How can a small helical protein grip a face of β-strands and loops where greasy side chains lie among charged ones? That is the problem posed to an 87-residue minibinder by this site on a Chryseobacterium protein containing a bacterial phospholipase C C-terminal domain.

Target sequence: MKPPILQTHHYLVNIENNEISMMNFKNSEVDLIVYDKNAFNTKNYYFSYKLHSNDKLTHPISFGTYSYEIIGINGFVRKFKGKKKPEIEVILTNTSSKDEIKIELHNIPDENYTISLENLYEKTKKEIKSASSKYDTVINLEKTKGWYDIKIKTENNSWHFAGRTEH

Starting binder sequence: MSEEEINKIVEEVVKEMVDYAEKNPFKSLDEMEELAERFAKKIVKKAKLEEMFERMVKYFVFSFLAGKDIMGQEKALENLLEFMKYV

Predicted structure:
């Protein structure tokens, strides 16, 4: 059997397959609250999800203008918003290191396509340039002891990832 | 500063924040985040934490505000205090 993959995050929340994907890698239950800010003042404003160990749950996205915030009880925040369905996929994943996170970009158009990455703890902002449809970057978290706060933006969409790797 | 001193400051600021929120119900998630930012600054200042921790504490307080009506205020506070150990 292959050795187990080391997971340094307690849970992952991303847009995958046009849904909000929530995965719990902790040995204990985790609570996540999904807010649909465009459904304010309706029954569909928020949903509470309880994920048991190794659960994967999804929340459908209604594209057009969208604005979702996912809040965990441990300082975990995801914000996904935009004016239309995203052209690229932006994924935060684990590495084998508690002092790193990985940001993966997929489906980058092969024409002029502006993508910015902002690191709010380091107070840096850079434009991402890629010769291919994929781009990966690893963000070092040693200076913040595993805390991250990353915002990725395109003309029409943004992805905001805040939280901490397991320490 | 000792963990006990920090916990006391957090408890005092949280009480003030909850009293404010009861009198000023949120009209949006943005207002909740703004309140979290305001009271996180107060915690950081009173606990004499480095300014770099202000963003972390904001997210802890934001999680408290979002979670208190789901898990109860006492449990949400316990979680907040636990996470303050990492600053």
């Amino acid at each position: 059997m292959k050795p187990p993959i080391l997971q340094t995050h307690h849970y992952l929340v991303n847009i995958e397959n046009n849904e909000i994907s929530m995965m719990n890698f902790k040995n204990s239950e985790v609570d996540l609250i999904v807010y649909d800010k465009n459904a304010f003042n309706t029954k569909n404003y928020y949903f509470s999800y309880k994920l048991h160990s190794n659960d994967k749950l999804t929340h459908p996205i209604s594209f057009g203008t969208y604005s979702y915030e996912i809040i965990g009880i441990n300082g975990f925040v995801r914000k996904f918003k935009g004016k239309k369905k995203p052209e690229i996929e932006v994924i935060l994943t684990n590495t084998s290191s508690k002092d790193e996170i990985k940001i993966e970009l997929h489906n980058i158009p092969d024409e002029n396509y502006t993508i910015s990455l902002e690191n709010l703890y380091e107070k840096t902002k850079k434009e991402i340039k890629s010769a291919s449809s994929k781009y990966d970057t690893v963000i070092n978290l040693e200076k913040t002891k595993g805390w991250y706060d990353i915002k990725i933006k395109t003309e029409n969409n943004s992805w905001h990832f805040a939280g901490r790797t397991e320490h | 500063m000792s963990e006990e001193e920090i916990n006391k400051i957090v408890e005092e600021v949280v009480k003030e924040m909850v009293d404010y929120a009861e009198k000023n119900p949120f009209k949006s998630l943005d207002e909740m985040e703004e309140l979290a930012e305001r009271f996180a600054k107060k915690i950081v200042k009173k606990a004499k934490l480095e300014e770099m921790f202000e963003r972390m504490v904001k997210y802890f307080v934001f999680s408290f505000l979002a979670g208190k009506d789901i898990m109860g205020q006492e449990k949400a506070l316990e979680n907040l205090l636990e996470f303050m150990k990492y600053v």

All structures and outcomes here are computed predictions, untested by experiment. Each trial makes mutations in the best design so far and is compared with it.

Problem: Does Y59M/N79I improve the fit to the target?

Solution: No, predicted binding is far worse. In binder helix 3, Tyr59 lies against target Gly75, Val77 and Ala162 and hydrogen-bonds to Asp149, while binder Asn79 only grazes the target. Methionine lacks both ring and hydroxyl, a plausible cost, but the variant cannot be placed reliably.

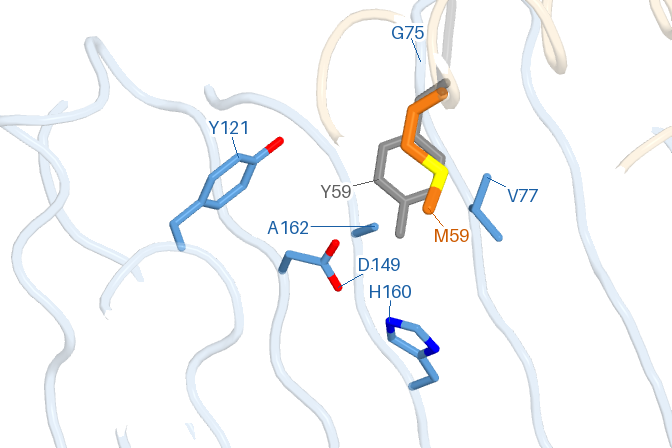
Y59M, with the old side chain gray, the new one orange, and target residues including Gly75, Val77 and Asp149 blue. The close-ups each come from a single predicted structure, whose polar contacts are dashed; some don't hold up in repeat predictions, and the text doesn't count them.

Problem: Would L29R/F60Y be a gain or a loss?

Solution: A large predicted loss, with no dependable bound arrangement. Binder Leu29, in helix 2, nestles against target Tyr35, Lys37 and Glu69, and binder Phe60 meets target Trp147. Both mutations add polarity where nonpolar packing may be preferred.

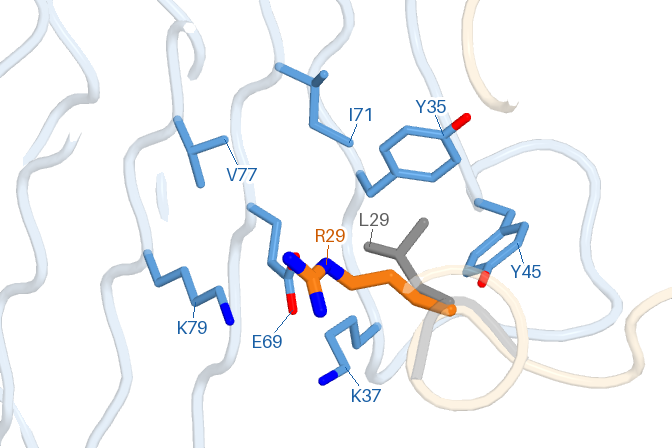
L29R, overlaid on the earlier design's pose, near target Tyr35, Lys37 and Glu69.

Problem: Is the Y59V/M71I variant expected to bind more or less well than the best design so far?

Solution: Far weaker binding is predicted, and the docking is uncertain. Valine cannot supply tyrosine's hydrogen bond to target Asp149, though changing binder Met71, which touches target Ile73, may also matter.

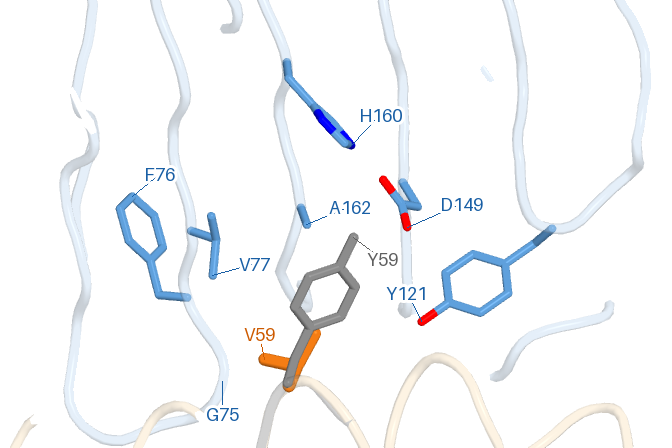
Y59V, overlaid on the earlier design's pose, near target Val77, Asp149 and Ala162.

Problem: Does R55E/Y86A leave predicted binding better or worse?

Solution: Far worse in the prediction, with no convincing complex. Binder Arg55 rests on target Leu120 and Tyr121 and forms a salt bridge with Asp149, which glutamate would probably repel. Alanine also removes the binder ring that lies against target Arg164.

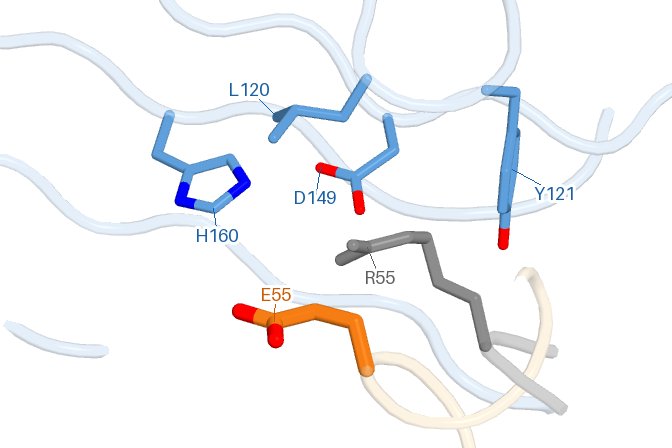
R55E beside target Leu120, Tyr121 and Asp149.

Problem: How would you describe the impact of E82D/F83M?

Solution: Negligible, the prediction suggests. In binder helix 4, neither acid at position 82 holds a lasting target contact, and methionine takes over phenylalanine's packing against target Asn74.

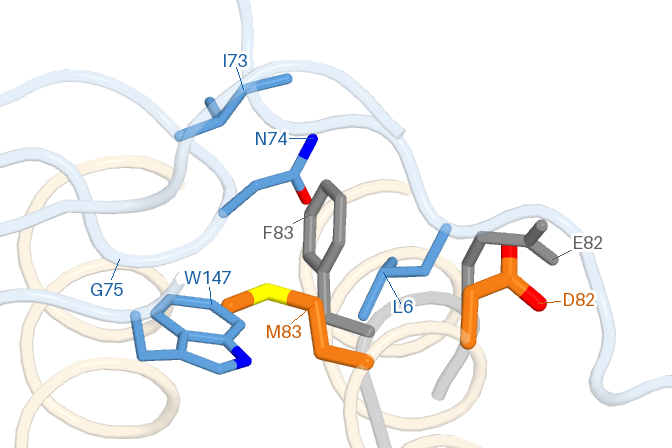
F83M and E82D, with target Ile73, Asn74 and Trp147.

Problem: Does Q73E/F83M improve complementarity?

Solution: No, predicted binding is about unchanged. Binder position 73 has no persistent target partner before or after, and binder Met83 again meets target Asn74.

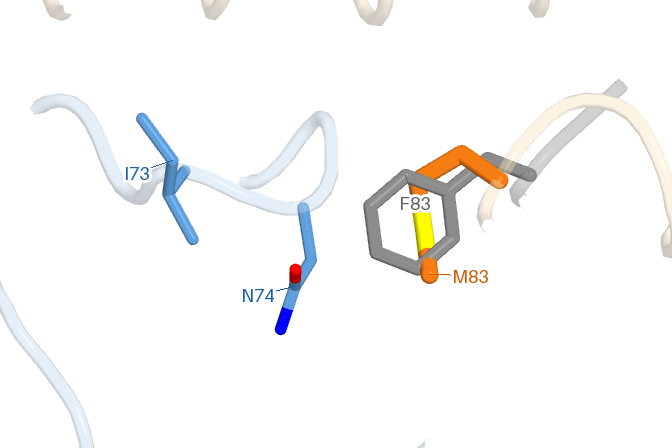
F83M beside target Ile73 and Asn74.

Problem: Is E33Y/R55Q a gain or a loss?

Solution: A large computed loss. Binder Glu33 pairs with target Lys79 but sits near the like charge of Glu69; tyrosine leans on the former and hydrogen-bonds to the latter. Binder Gln55 reduces the salt bridge with target Asp149 to a hydrogen bond and leaves Leu120, which may outweigh any relief of repulsion.

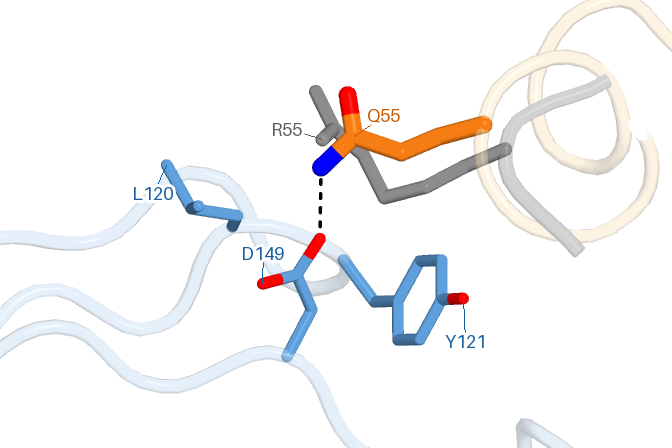
R55Q with target Leu120, Tyr121 and Asp149.

Problem: Is R55H/A66W expected to bind more or less tightly?

Solution: It is predicted to bind much less tightly. Binder His55 keeps target Leu120 and Tyr121 but loses Asp149. Binder Trp66 adds target Ile33 to alanine's Ile71 contact, yet binder Ser63 loses its hydrogen bond to the target's Gly72 backbone. The bulky ring may displace helix 3.

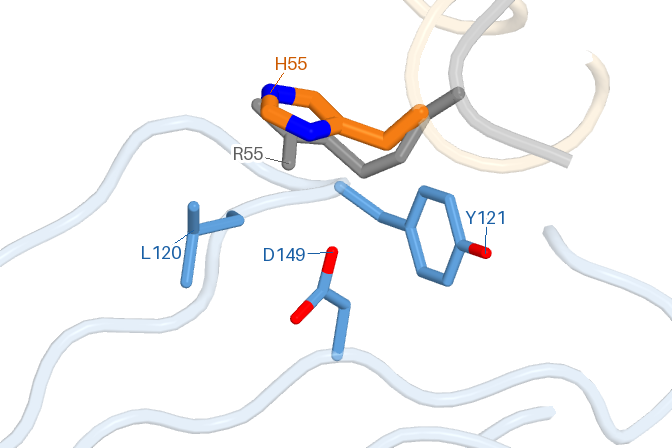
R55H near target Leu120, Tyr121 and Asp149.

Problem: Is predicted binding better or worse with M56A/F83M?

Solution: Better, as modelled, and both mutations carry forward. Binder Met56 presses on target Tyr121 and Trp147; alanine keeps Trp147 and gains a backbone hydrogen bond to Tyr121. Binder Met83 now reaches target Trp147, binder Met52 meets target Thr144, and binder Phe53 meets target Lys145 and Trp147. Since earlier pairs containing F83M change little, the smaller alanine may be letting the helix settle closer, though the mutations could cooperate.

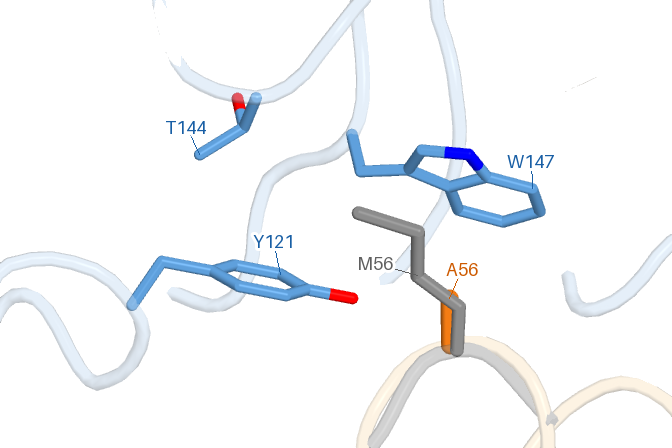
M56A among target Tyr121, Thr144 and Trp147.

Problem: What impact does D30P/A66S have?

Solution: A negative one is predicted. Proline removes binder Asp30's salt bridge to target Lys37 and may strain helix 2. Binder Ser66 still touches target Ile71, but brings a hydroxyl to a greasy neighbour. Either could be responsible.

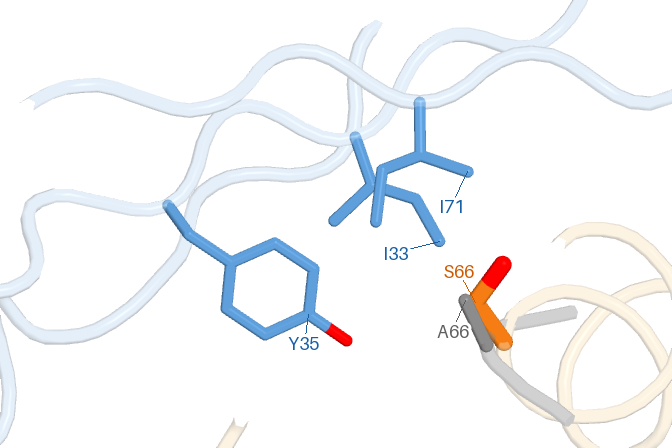
A66S beside target Ile33, Tyr35 and Ile71.

Problem: Does M52K/R55M improve the interface?

Solution: No, modelled binding worsens. Binder Lys52 trades packing against target Thr144 for a hydrogen bond to the Lys143 backbone. Binder Met55 retains target Leu120 and Tyr121 but has no charge to offer Asp149, suggesting that packing alone cannot replace arginine.

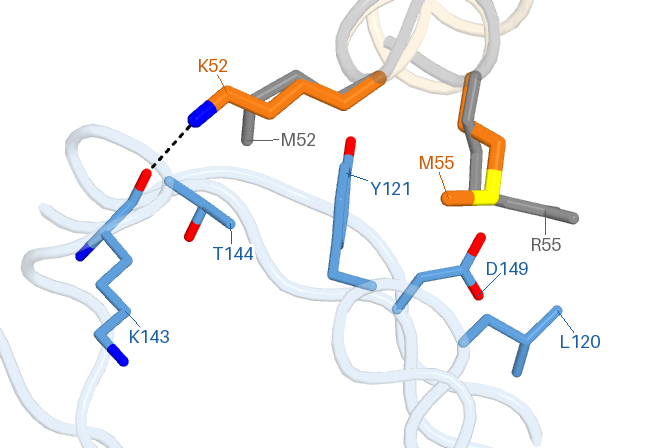
R55M and M52K, with target Tyr121, Lys143, Thr144 and Asp149.

Problem: Would E33Y/F62L bring a gain or a loss?

Solution: A predicted gain, and both mutations are kept. Binder Tyr33 gives up the salt bridge to target Lys79 but replaces repulsion from Glu69 with a hydrogen bond. Binder Leu62 holds target Ile71 while releasing Val77, and binder Ser28 and Ile70 gain target Phe40 and Asp31, respectively. Relief of charge crowding is a plausible reason, but neither mutation is tested alone.

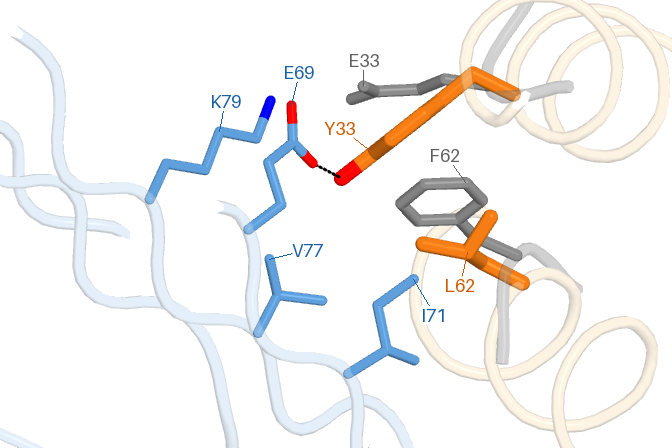
F62L and E33Y, with target Glu69, Ile71, Val77 and Lys79.

Problem: Is F60H/L62E expected to weaken or strengthen binding?

Solution: Far weaker binding is predicted. Binder His60 keeps target Asn74 and Trp147 and adds a hydrogen bond to the Asn74 backbone, but binder Glu62 merely brushes target Ile71, where leucine packs. Polar replacements seem poorly suited to these hydrophobic patches.

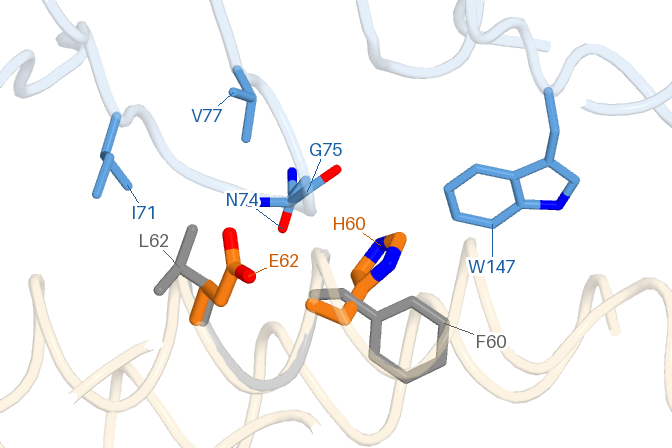
F60H and L62E, with target Ile71, Asn74, Val77 and Trp147.

Problem: How does the F53Y/F60Y variant compare with the best design so far?

Solution: It binds worse, as computed. Binder Tyr53 and Tyr60 gain hydrogen bonds to target Lys145 and Trp147, respectively. However, binder positions 52 and 53 leave target Thr144, and binder Tyr86 loses its backbone hydrogen bond to target Trp147. The new bonds may not repay the cost of stripping water from the hydroxyls.

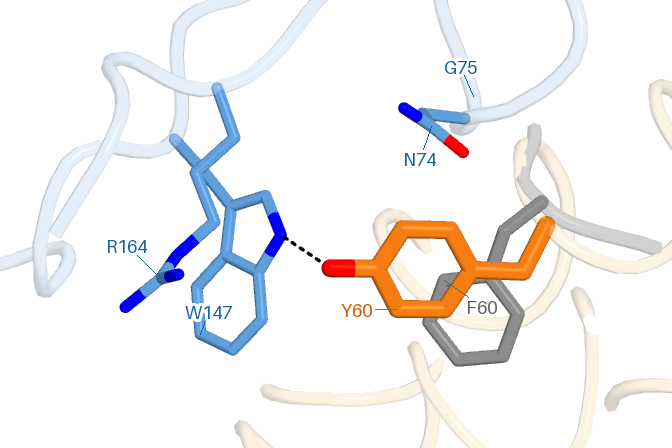
F60Y near target Asn74, Gly75 and Trp147.

Problem: How does L29H/R55M affect modelled binding?

Solution: Very negatively, in the prediction. Binder His29 keeps leucine's target partners and adds a hydrogen bond to Glu69 among them. Yet binder Met55 again forfeits target Asp149, and binder Phe53 slips off target Thr144 and Lys145. Local gains apparently fail to offset losses elsewhere.

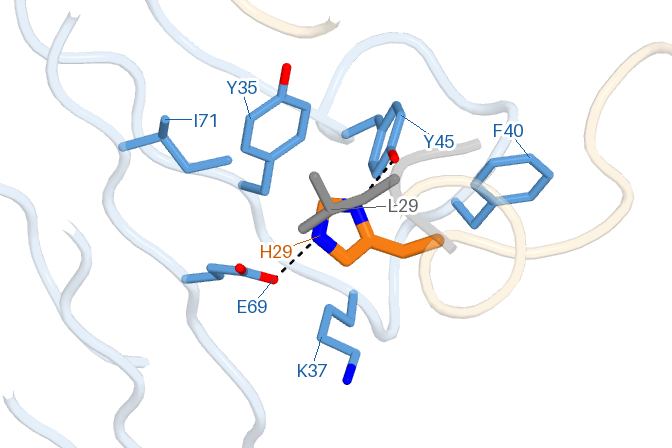
L29H among target Tyr35, Lys37, Tyr45 and Glu69.

Problem: Does Y59R/G67M improve complementarity?

Solution: No, predicted binding is about equal, so neither mutation is kept. Binder Arg59 forms a salt bridge with target Asp149, but loses Val77 and approaches the positive Lys79. Binder Met67 reaches target Asp31, Ile33 and Gly72, where glycine has no stable contact. Gains and costs may cancel.

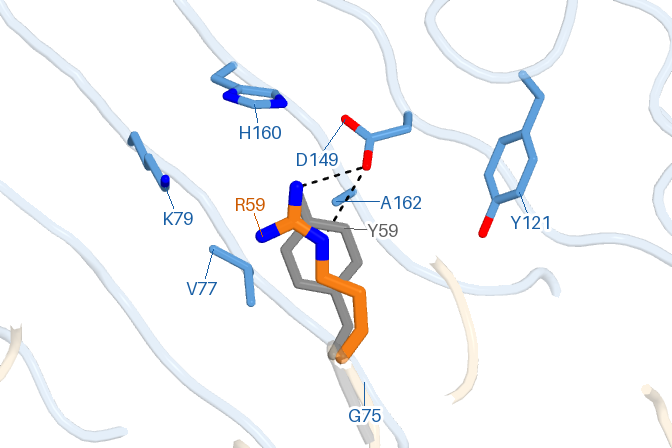
Y59R with target Val77, Lys79 and Asp149.

Problem: Is A47V/F53A a gain or a loss?

Solution: A predicted loss. Binder position 47 makes no lasting target contact either way, whereas binder Ala53 abandons the ring's packing against target Thr144, Lys145 and Trp147. Binder Met52 and Phe60 also lose contacts, so the ring may support its neighbours, although an internal effect of valine remains possible.

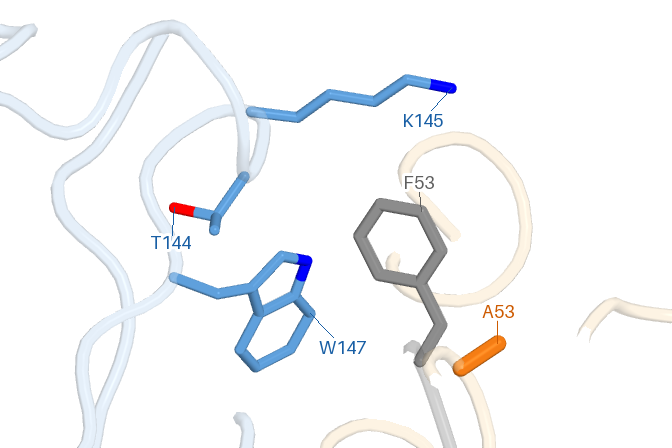
F53A beside target Thr144, Lys145 and Trp147.

Problem: Is tighter or looser binding expected from D30W/M52N?

Solution: Much looser binding is predicted. Binder Trp30 finds nothing to replace the salt bridge to target Lys37, and binder Asn52 leaves target Thr144, only skimming Tyr121 and Lys143. Weakening separate parts of the interface together may explain the size of the drop.

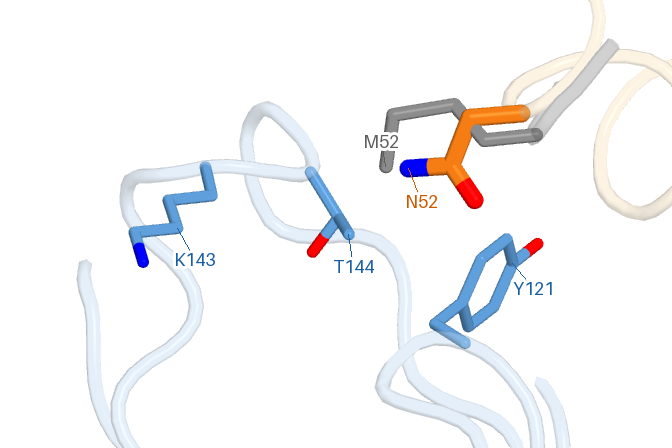
M52N near target Tyr121, Lys143 and Thr144.

The best design overall carries E33Y/M56A/F62L/F83M and is predicted to bind far better than the start.

Its sequence: MSEEEINKIVEEVVKEMVDYAEKNPFKSLDEMYELAERFAKKIVKKAKLEEMFERAVKYFVLSFLAGKDIMGQEKALENLLEMMKYV

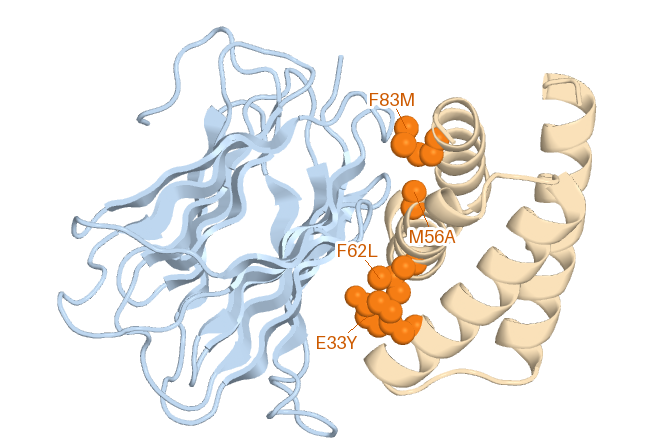
The final complex, with the target pale blue, the binder pale orange, and side chains that differ from the start as orange spheres.

The predictions favor an interface carried by binder helix 3. Its Arg55 and Tyr59 offer target Asp149 a positive charge and a hydrogen bond, and its Ser63 bonds to the target backbone at Gly72 and Gly75. Around target Trp147, they favor a small binder residue at 56, phenylalanines at 53 and 60, and support from Met83 and Tyr86. Nonpolar binder side chains at 52 and 62 suit target Thr144 and Ile71.

In helix 2, they favor leucine at 29, an acid at 30 for target Lys37, and a neutral hydrogen-bond donor at 33 for target Glu69. Because the mutations come in pairs, individual preferences remain inferences, but the predictions argue against depriving target Asp149 of partners, crowding binder position 66, or trading hydrophobic packing for extra polar groups.